The problem at this site is to cover a modest hydrophobic patch while satisfying the lysines, arginines and polar groups around it, which give up their water only at a cost. The target is a phage family protein from Oscillospiraceae, possibly a single domain of it, and the binder is a 72-residue miniprotein. All structures and binding effects here are computed, and none has been measured.

Target sequence: MGLERRIYRFVDSGSDPIGIFISRLEPKMQQKIRTQIKVLTAPQCSFQPPLVKAFRLDRYKGFYELRIRLRQMVRIIFYINTEGDIVLLHGFVKRHERATEQALETARARKLALASGTAGITKLDFISGGDFDAKTL

Starting binder: EEEDENLNFDKEEGEMIGSIFASDPELFKKVIIESKIPKKSEKQRKRIGKEFGEFNEEAGKLFDEIVKELLQ

Here is the predicted structure of the unmutated complex.
């Protein structure tokens, strides 16, 4: 039996950009994101289409994109740390191909900030209800 | 679109997610508990269970079992 993966999100000086991004989306999209993030915690969840894309370009090697589709095409860029945990870096709505490259540059800068210690992570806790859906289910 | 109270998964998404839920009942239960599913009508819940069953037969059976336990 494999252990459930832990999930963290990027934070910077009290700012929670992942939480803010998700909180501004439609309730149905928020719920679908919550479900797909929980699916990522399963040890049998492989990081491949249709839910996840792994980037192959050397500059973005090690980054993944969680794909959530409804009326909008939501993407959440993440990587796997040395302990095998998921770290969410940046969420965006993909409207055209350049949006992904711009998002990857943001994610790359955030990962560098984590590595240098100028930013941090916090655990994503769906039970607290305060992360990106304060209204109860 | 006929209605938008379905799971909103396409076929490939639904099959992958259904397989994961079928193999991890505790995860599936947590997802259901944290959703609006327990507060939906019995008709709506049965429709959702049927949709899970179309993606993965075992997931559909497990969905019905979990919902029955939660609403006792």
């Amino acid at each position: 039996m494999g252990l459930e993966r832990r999930i963290y999100r990027f934070v910077d000086s009290g700012s929670d950009p992942i939480g803010i991004f998700i909180s501004r989306l439609e309730p149905k999209m928020q719920q679908k994101i919550r479900t797909q993030i929980k699916v990522l915690t399963a040890p049998q969840c492989s990081f491949q289409p249709p839910l996840v894309k792994a980037f192959r370009l050397d500059r973005y090697k090690g980054f993944y994109e969680l794909r959530i589709r409804l009326r909008q095409m939501v993407r959440i860029i993440f990587y796997i740390n040395t302990e095998g945990d998921i770290v969410l870096l940046h969420g965006f709505v993909k409207r055209h191909e350049r949006a992904t490259e711009q998002a990857l540059e943001t994610a790359r800068a955030r990962k560098l900030a984590l590595a240098s210690g100028t930013a941090g992570i916090t655990k994503l806790d769906f039970i607290s209800g305060g992360d990106f859906d304060a209204k109860t289910l | 679109e006929e209605e938008d109270e379905n799971l909103n998964f396409d076929k490939e998404e639904g099959e992958m997610i259904g397989s994961i839920f079928a193999s991890d009942p505790e995860l599936f239960k947590k997802v259901i508990i944290e959703s609006k599913i327990p507060k939906k009508s019995e008709k709506q819940r049965k429709r959702i269970g049927k949709e899970f069953g179309e993606f993965n037969e075992e997931a559909g059976k497990l969905f019905d079992e979990i919902v029955k336990e939660l609403l006792q």

At the outset, the binder's first helix lays M16, I17, I20 and F21 across the target's V39, C45, P50 and L51, while binder E13 pairs with target K32 and R69. The second helix faces target K38, and the N-terminal loop runs past target K28, K32 and L70. Each mutant is compared with the parent sequence, meaning the best design up to that point.

## Mutant 1: D24N/P25R

D24N/P25R gives a gain in predicted affinity. Binder D24, in the loop between the helices, only grazes target A42 and Q44, whereas N24 rests against Q44 and hydrogen-bonds to it, plausibly because an amide can donate as well as accept. Binder S23 also gains a backbone hydrogen bond with Q44, and binder S35 a hydrogen bond to target Q31. Position 25 makes no lasting contact either way, though removing proline could affect the second helix. Both mutations are kept.

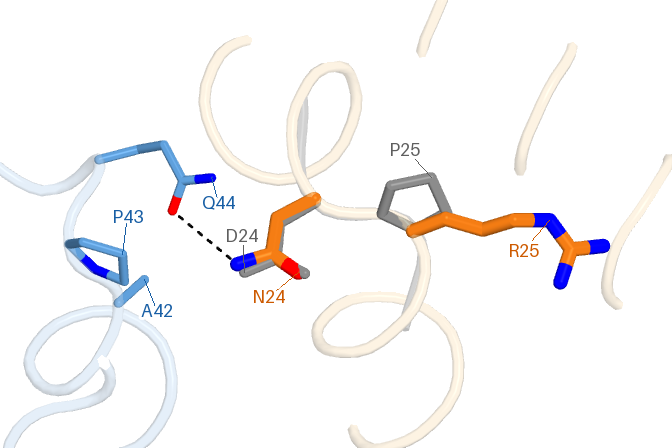
D24N/P25R near target A42, P43 and Q44, with old side chains in gray, new ones in orange and target residues in blue. Only one of the repeated predictions is pictured each time, with dashes for its possible hydrogen bonds; the text goes by what most predictions agree on, which may be fewer bonds.

## Mutant 2: N8Q/N24D/K30V

The predicted affinity of N8Q/N24D/K30V trails that of the parent sequence. Binder Q8 keeps the backbone hydrogen bond with target K32 but leaves L70. Binder V30 touches target K38 but gives up the lysine's salt bridge to target E4, and D24 trades its bond to Q44 for a place near that same glutamate. Charge repulsion probably contributes, although the three effects cannot be separated.

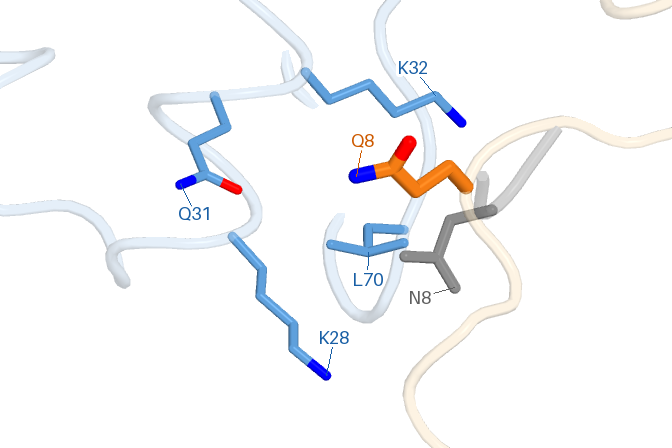
N8Q beside target K28, Q31, K32 and L70.

## Mutant 3: M16Q/I20V

With M16Q/I20V, the binder is predicted to hold the target about as well as before. In the first helix, Q16 loses methionine's contact with target P50 but hydrogen-bonds to the backbone of S46, Q48 and L51. The smaller V20 keeps target V39 and C45 and loses Q44. Polar gains may offset the reduced packing, and the parent sequence stands.

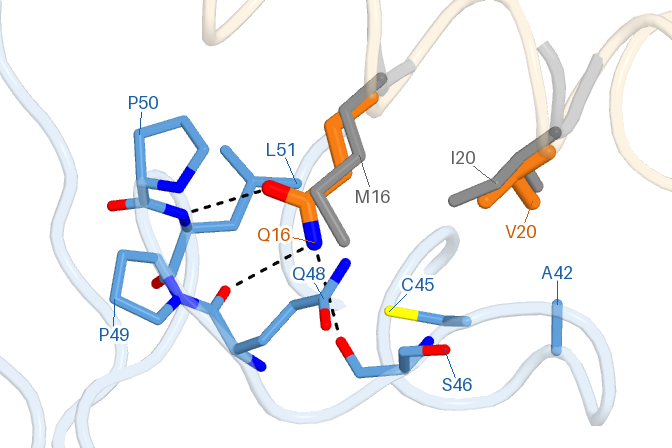
M16Q/I20V with target A42, C45, S46 and Q48 through L51.

## Mutant 4: E13M/M16V

In the model, E13M/M16V performs on a par with the parent sequence. Binder M13 still covers target P50 and L51 but cannot form the K32 salt bridge, and V16 reaches only P50. The binder shifts, its N-terminal loop exchanging target K32 and L70 for P50, R67 and R69. These new contacts may compensate for the lost bridge. Neither mutation is kept.

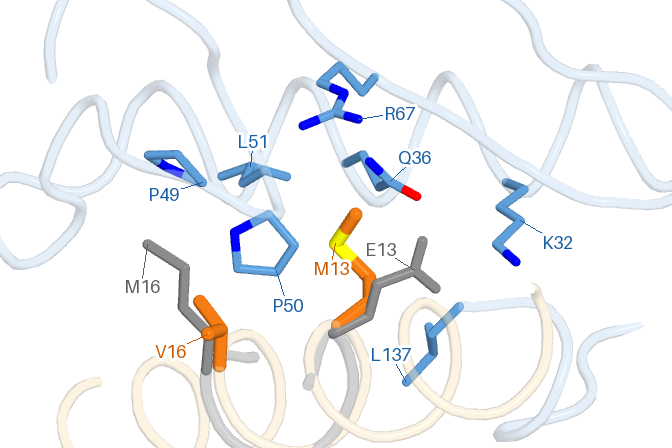
E13M/M16V among target K32, Q36, P49, P50, L51, R67 and L137.

## Mutant 5: E34D/K36G

E34D/K36G improves predicted affinity. In the parent sequence, binder E34 pairs with target R34; the shorter D34 instead lies against target K38 and forms a salt bridge there, at the end of the second helix. Binder K36 only brushes target G129, and G36 has no steady partner. The new pairing may help, as may removing a positive charge near a basic surface. Both mutations are carried forward.

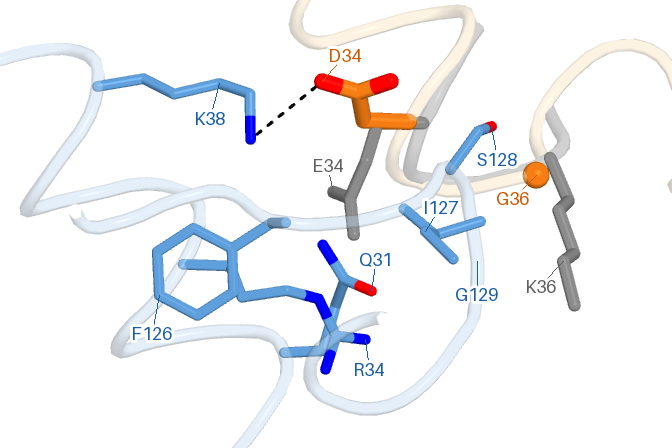
E34D/K36G near target Q31, R34, K38 and F126 through G129.

## Mutant 6: N6V/M16Q

N6V/M16Q brings a loss in predicted affinity. Binder Q16 hydrogen-bonds to the backbone of target Q48 and L51 while retaining P50 and L51 as packing partners, and loop position 6 stays clear of the target as either residue. Binder I17 does lose target V39, but otherwise the contacts do little to explain the result.

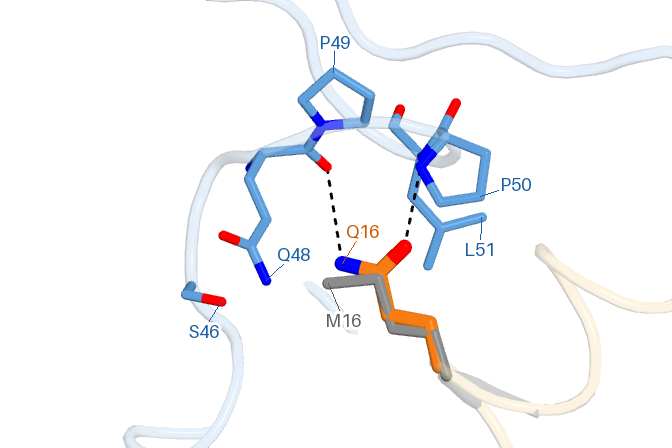
M16Q against target S46 and Q48 through L51.

## Mutant 7: N8D/E13D

The computed affinity of N8D/E13D falls far below that of the parent sequence. One methylene shorter, binder D13 loses both the salt bridge to target K32 and the contact with P50, keeping only L51. Binder D8 leaves target L70, the pose shifts, and I20 parts from target Q44. Preserving the charge at 13 appears insufficient without the reach, though D8 may share the blame.

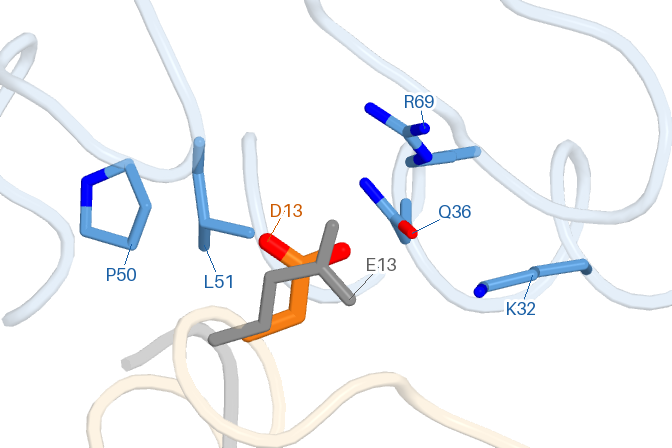
E13D with target K32, Q36, P50, L51 and R69.

## Mutant 8: N8F/E26L

N8F/E26L is expected to bind about as well as the parent sequence. Binder F8 retains the K32 backbone hydrogen bond and spreads over target Q31, K32 and L70, while position 26 makes no regular contact. That bond survives with asparagine, glutamine, aspartate and phenylalanine, as suits a main-chain interaction. The extra surface brings no net benefit here, so the pair is dropped.

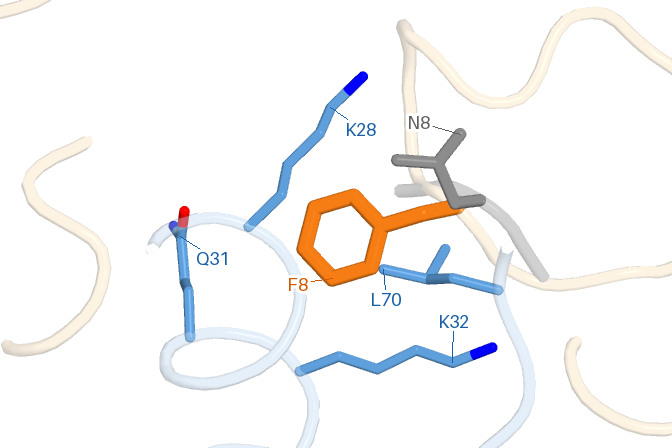
N8F beside target K28, Q31, K32 and L70.

## Mutant 9: E5Q/M16Q/S35N

Against the target, E5Q/M16Q/S35N is predicted to outperform the parent sequence. Where binder S35 hydrogen-bonds to target Q31 alone, N35 bonds to both Q31 and T35 and nestles against Q31. Binder Q16 again adds bonds to the Q48 and L51 backbone, F9 gains target T35 and Q36, and position 5 stays out of contact.

Since M16Q has also appeared in a neutral and a losing mutant, N35 is a tempting explanation, but it is not isolated. All three mutations enter the parent sequence.

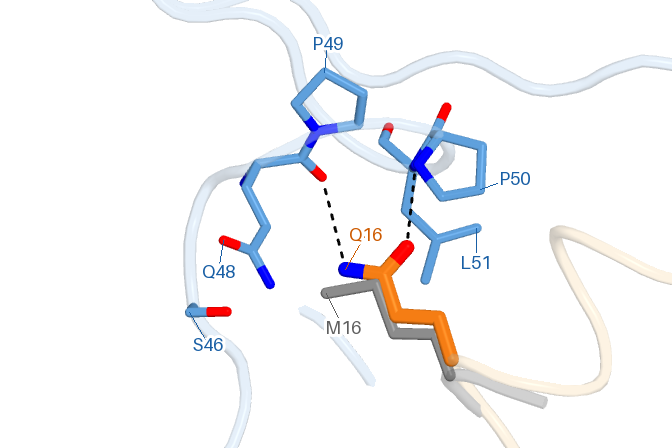
M16Q alongside target S46 and Q48 through L51.

## Mutant 10: D4E/N35S

D4E/N35S weakens predicted affinity. Binder S35 sits at the limit of contact with target Q31 and T35, without either hydrogen bond, and F9 loses T35 too. This supports a role for asparagine, with the caveat that binder E4 also forfeits the contact D4 makes with target K28.

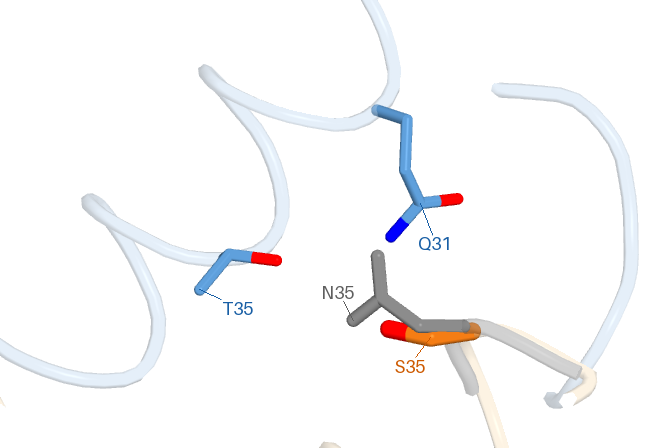
N35S facing target Q31 and T35.

## Mutant 11: L27R/D34N/N35Q

L27R/D34N/N35Q produces a large loss in predicted affinity. The model cannot place this binder reliably, so any explanation rests on the parent's contacts. Binder R27 would bring a positive charge to where leucine meets target K38, N34 would remove the charge that pairs with that lysine, and Q35 might overreach target Q31 and T35.

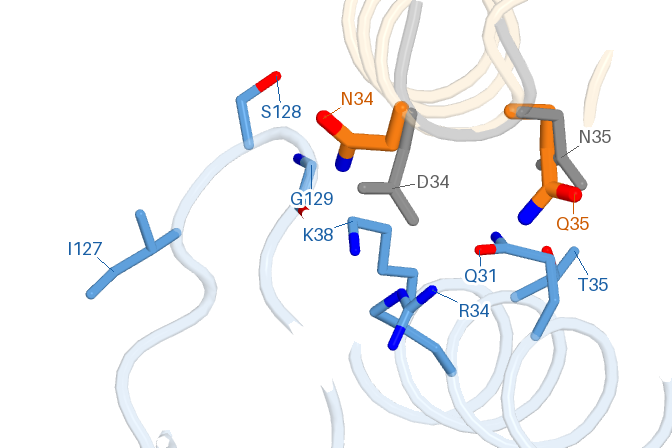
N35Q and D34N superimposed on the parent pose, near target Q31, R34, T35, K38 and I127 through G129.

## Mutant 12: E13W/D34Q

The modelled affinity of E13W/D34Q lags far behind that of the parent sequence. Binder W13 touches target Q36 and L51 but loses P50 and the K32 salt bridge, while Q34 loses the K38 bridge and merely skims its neighbors. The binder moves, and its N-terminal loop swaps target K32 and L70 for P50, R69 and M73. Leaving both lysines unpaired is a plausible cause.

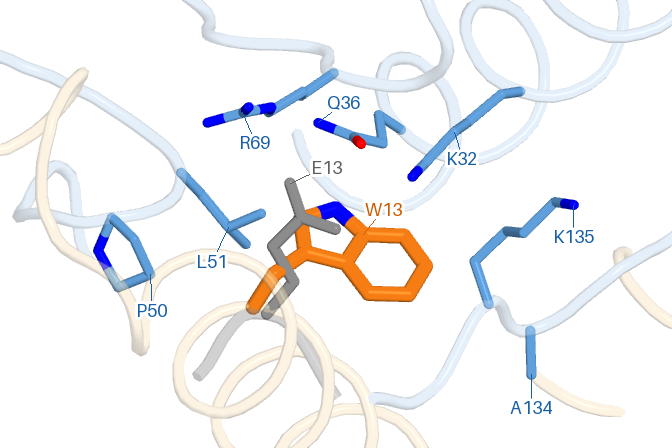
E13W among target K32, Q36, P50, L51, R69, A134 and K135.

## Mutant 13: N24L/N35T

N24L/N35T is predicted to bind far more weakly, and no trustworthy arrangement of the complex emerges. Leucine cannot replace binder N24's hydrogen bond to target Q44, and a short, branched threonine at binder position 35 may fail to span target Q31 and T35. Either change could account for the drop.

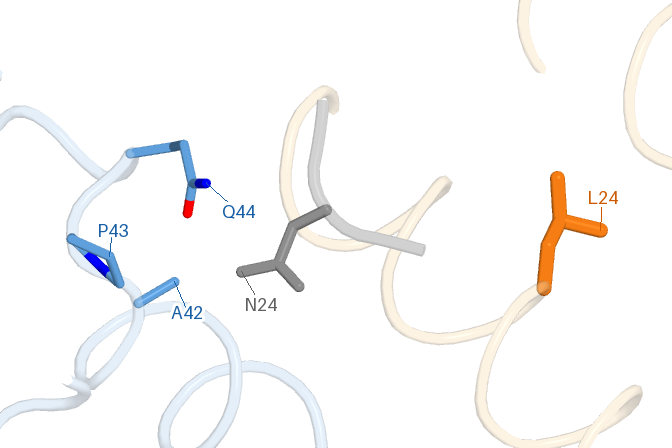
N24L overlaid on the parent pose, beside target A42, P43 and Q44.

## Mutant 14: E3K/L7M

E3K/L7M performs level with the parent sequence in the calculation. Binder E3 only grazes target K28, and K3 has no stable contact; leucine and methionine at 7 both just brush target K32. Although binder F9 loses target T35, these loop positions seem peripheral, and the parent sequence stays.

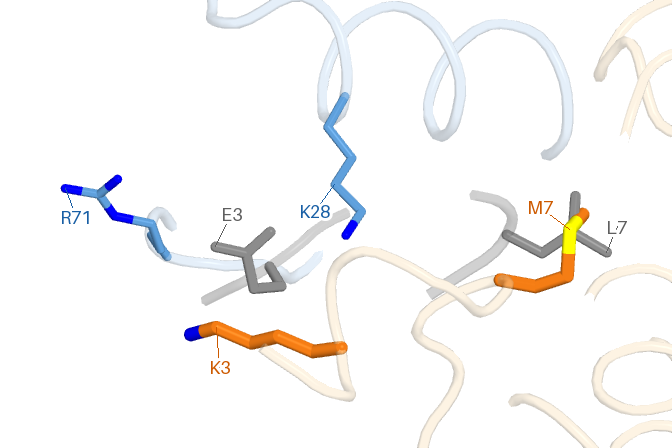
E3K/L7M near target K28 and R71, with the old binder laid onto the new pose.

## Mutant 15: E13N/Q16P

E13N/Q16P sharply weakens predicted affinity and leaves the binder's placement uncertain. Binder N13 lacks the charge to pair with target K32. Proline at 16 cannot donate glutamine's hydrogen bonds to the target backbone, and it probably distorts the first helix just where it covers target P50 and L51.

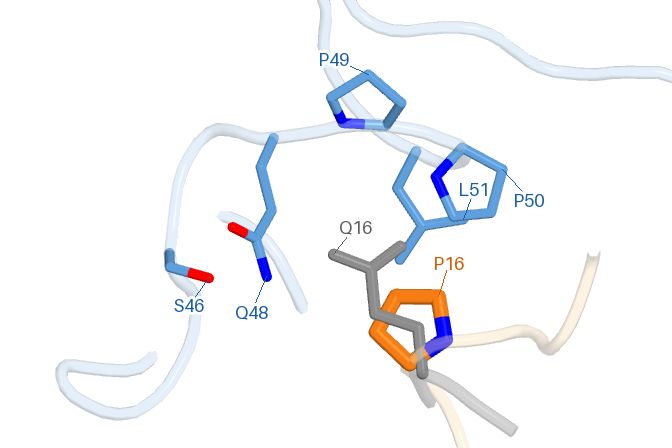
Q16P placed on the parent pose, against target S46 and Q48 through L51.

## Mutant 16: E3K/E13K/N24Q

E3K/E13K/N24Q gives a steep fall in predicted affinity, again without a dependable pose. E3K was tolerated alongside L7M, so suspicion falls on the other two. Binder K13 would face target K32 and nearby R69 with a like charge, and the longer Q24 might miss the hydrogen bond to target Q44.

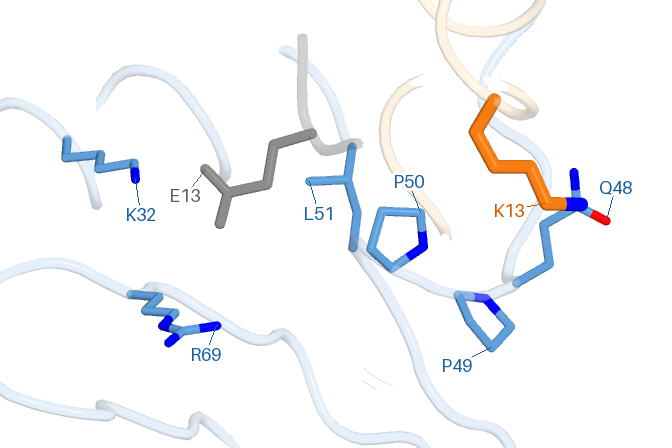
E13K superimposed on the parent pose, with target K32, Q48 through L51, and R69.

## Mutant 17: F9M/V31L

The affinity predicted for F9M/V31L is far below that of the parent sequence. Binder F9 lies across target K32, T35 and Q36, whereas M9 touches only R69. Binder L31 keeps target K38 but loses valine's contact with T35. The pose shifts and binder N8 loses its hold on target K32 and L70, with no rescue from new contacts at A42, F132 and L137. Side-chain shape seems to matter, since both substitutions remain hydrophobic.

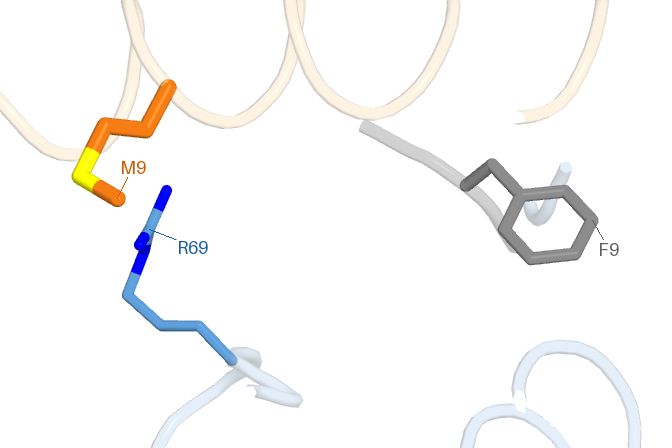
F9M near target R69, with the old binder laid onto the new pose.

## Mutant 18: Q16M/D34E/N35S

Q16M/D34E/N35S is predicted to bind less well. These three reversions remove binder Q16's bonds to the target backbone and N35's bonds to target Q31 and T35. Binder E34 does form the K38 salt bridge, but without aspartate's close packing. Binder F9 and V31 also lose target T35, and F9 loses Q36, suggesting a general loosening along the target helix.

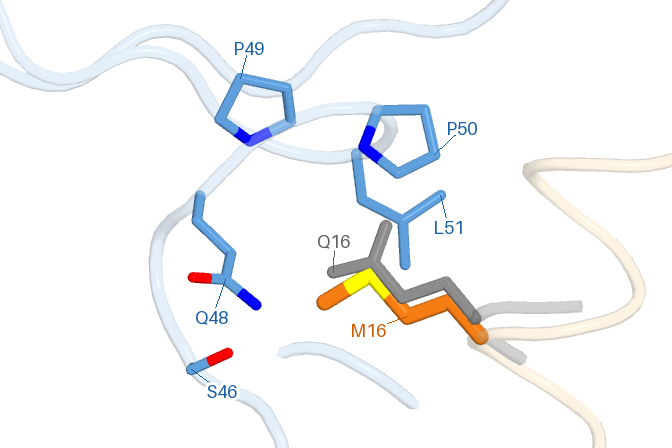
Q16M beside target S46 and Q48 through L51.

## What the target asks of a binder

The best design is mutant 9, carrying E5Q/M16Q/D24N/P25R/E34D/S35N/K36G. It is predicted to bind far better than the starting binder, with a confidently modelled interface.

Final binder: EEEDQNLNFDKEEGEQIGSIFASNRELFKKVIIDNGIPKKSEKQRKRIGKEFGEFNEEAGKLFDEIVKELLQ

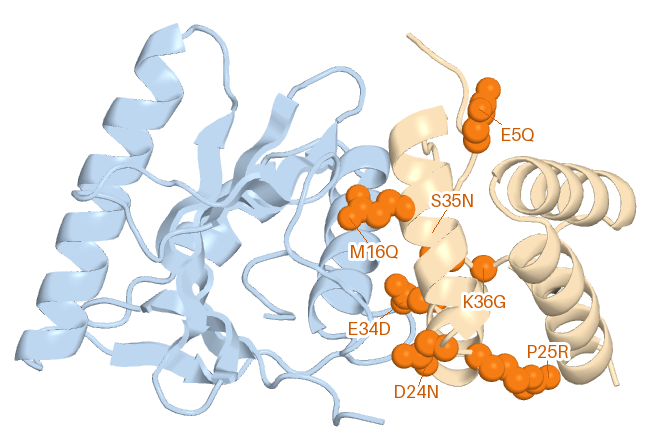
The final complex, with the target in pale blue, the binder in pale orange and side chains that differ from the start as orange spheres.

The predictions favor a hydrophobic center with polar groups of the right length around it, though mutations always came in groups and single-residue preferences remain inferences. Binder I17, I20 and F21 cover target V39, C45 and L51, while F9, L27 and V31 lie along the target helix from K32 to K38. Position 13 wants enough length to cover P50 and L51: glutamate also pairs with K32, and methionine is tolerated in a shifted pose. Position 34 favors an acid, preferably aspartate, for K38, and binder K30 pairs with target E4. Asparagine suits position 24, facing Q44, and position 35, facing Q31 and T35. Glutamine at 16 can bond to the target backbone, although its benefit depends on context.

The predictions argue against positive charges facing K32 or K38, neutralizing position 34, a short or very bulky residue at 13, proline within the first helix, and exchanging the two asparagines or the F9 and V31 pair for near relatives. Binder positions 3, 7 and 26 appear to offer more freedom.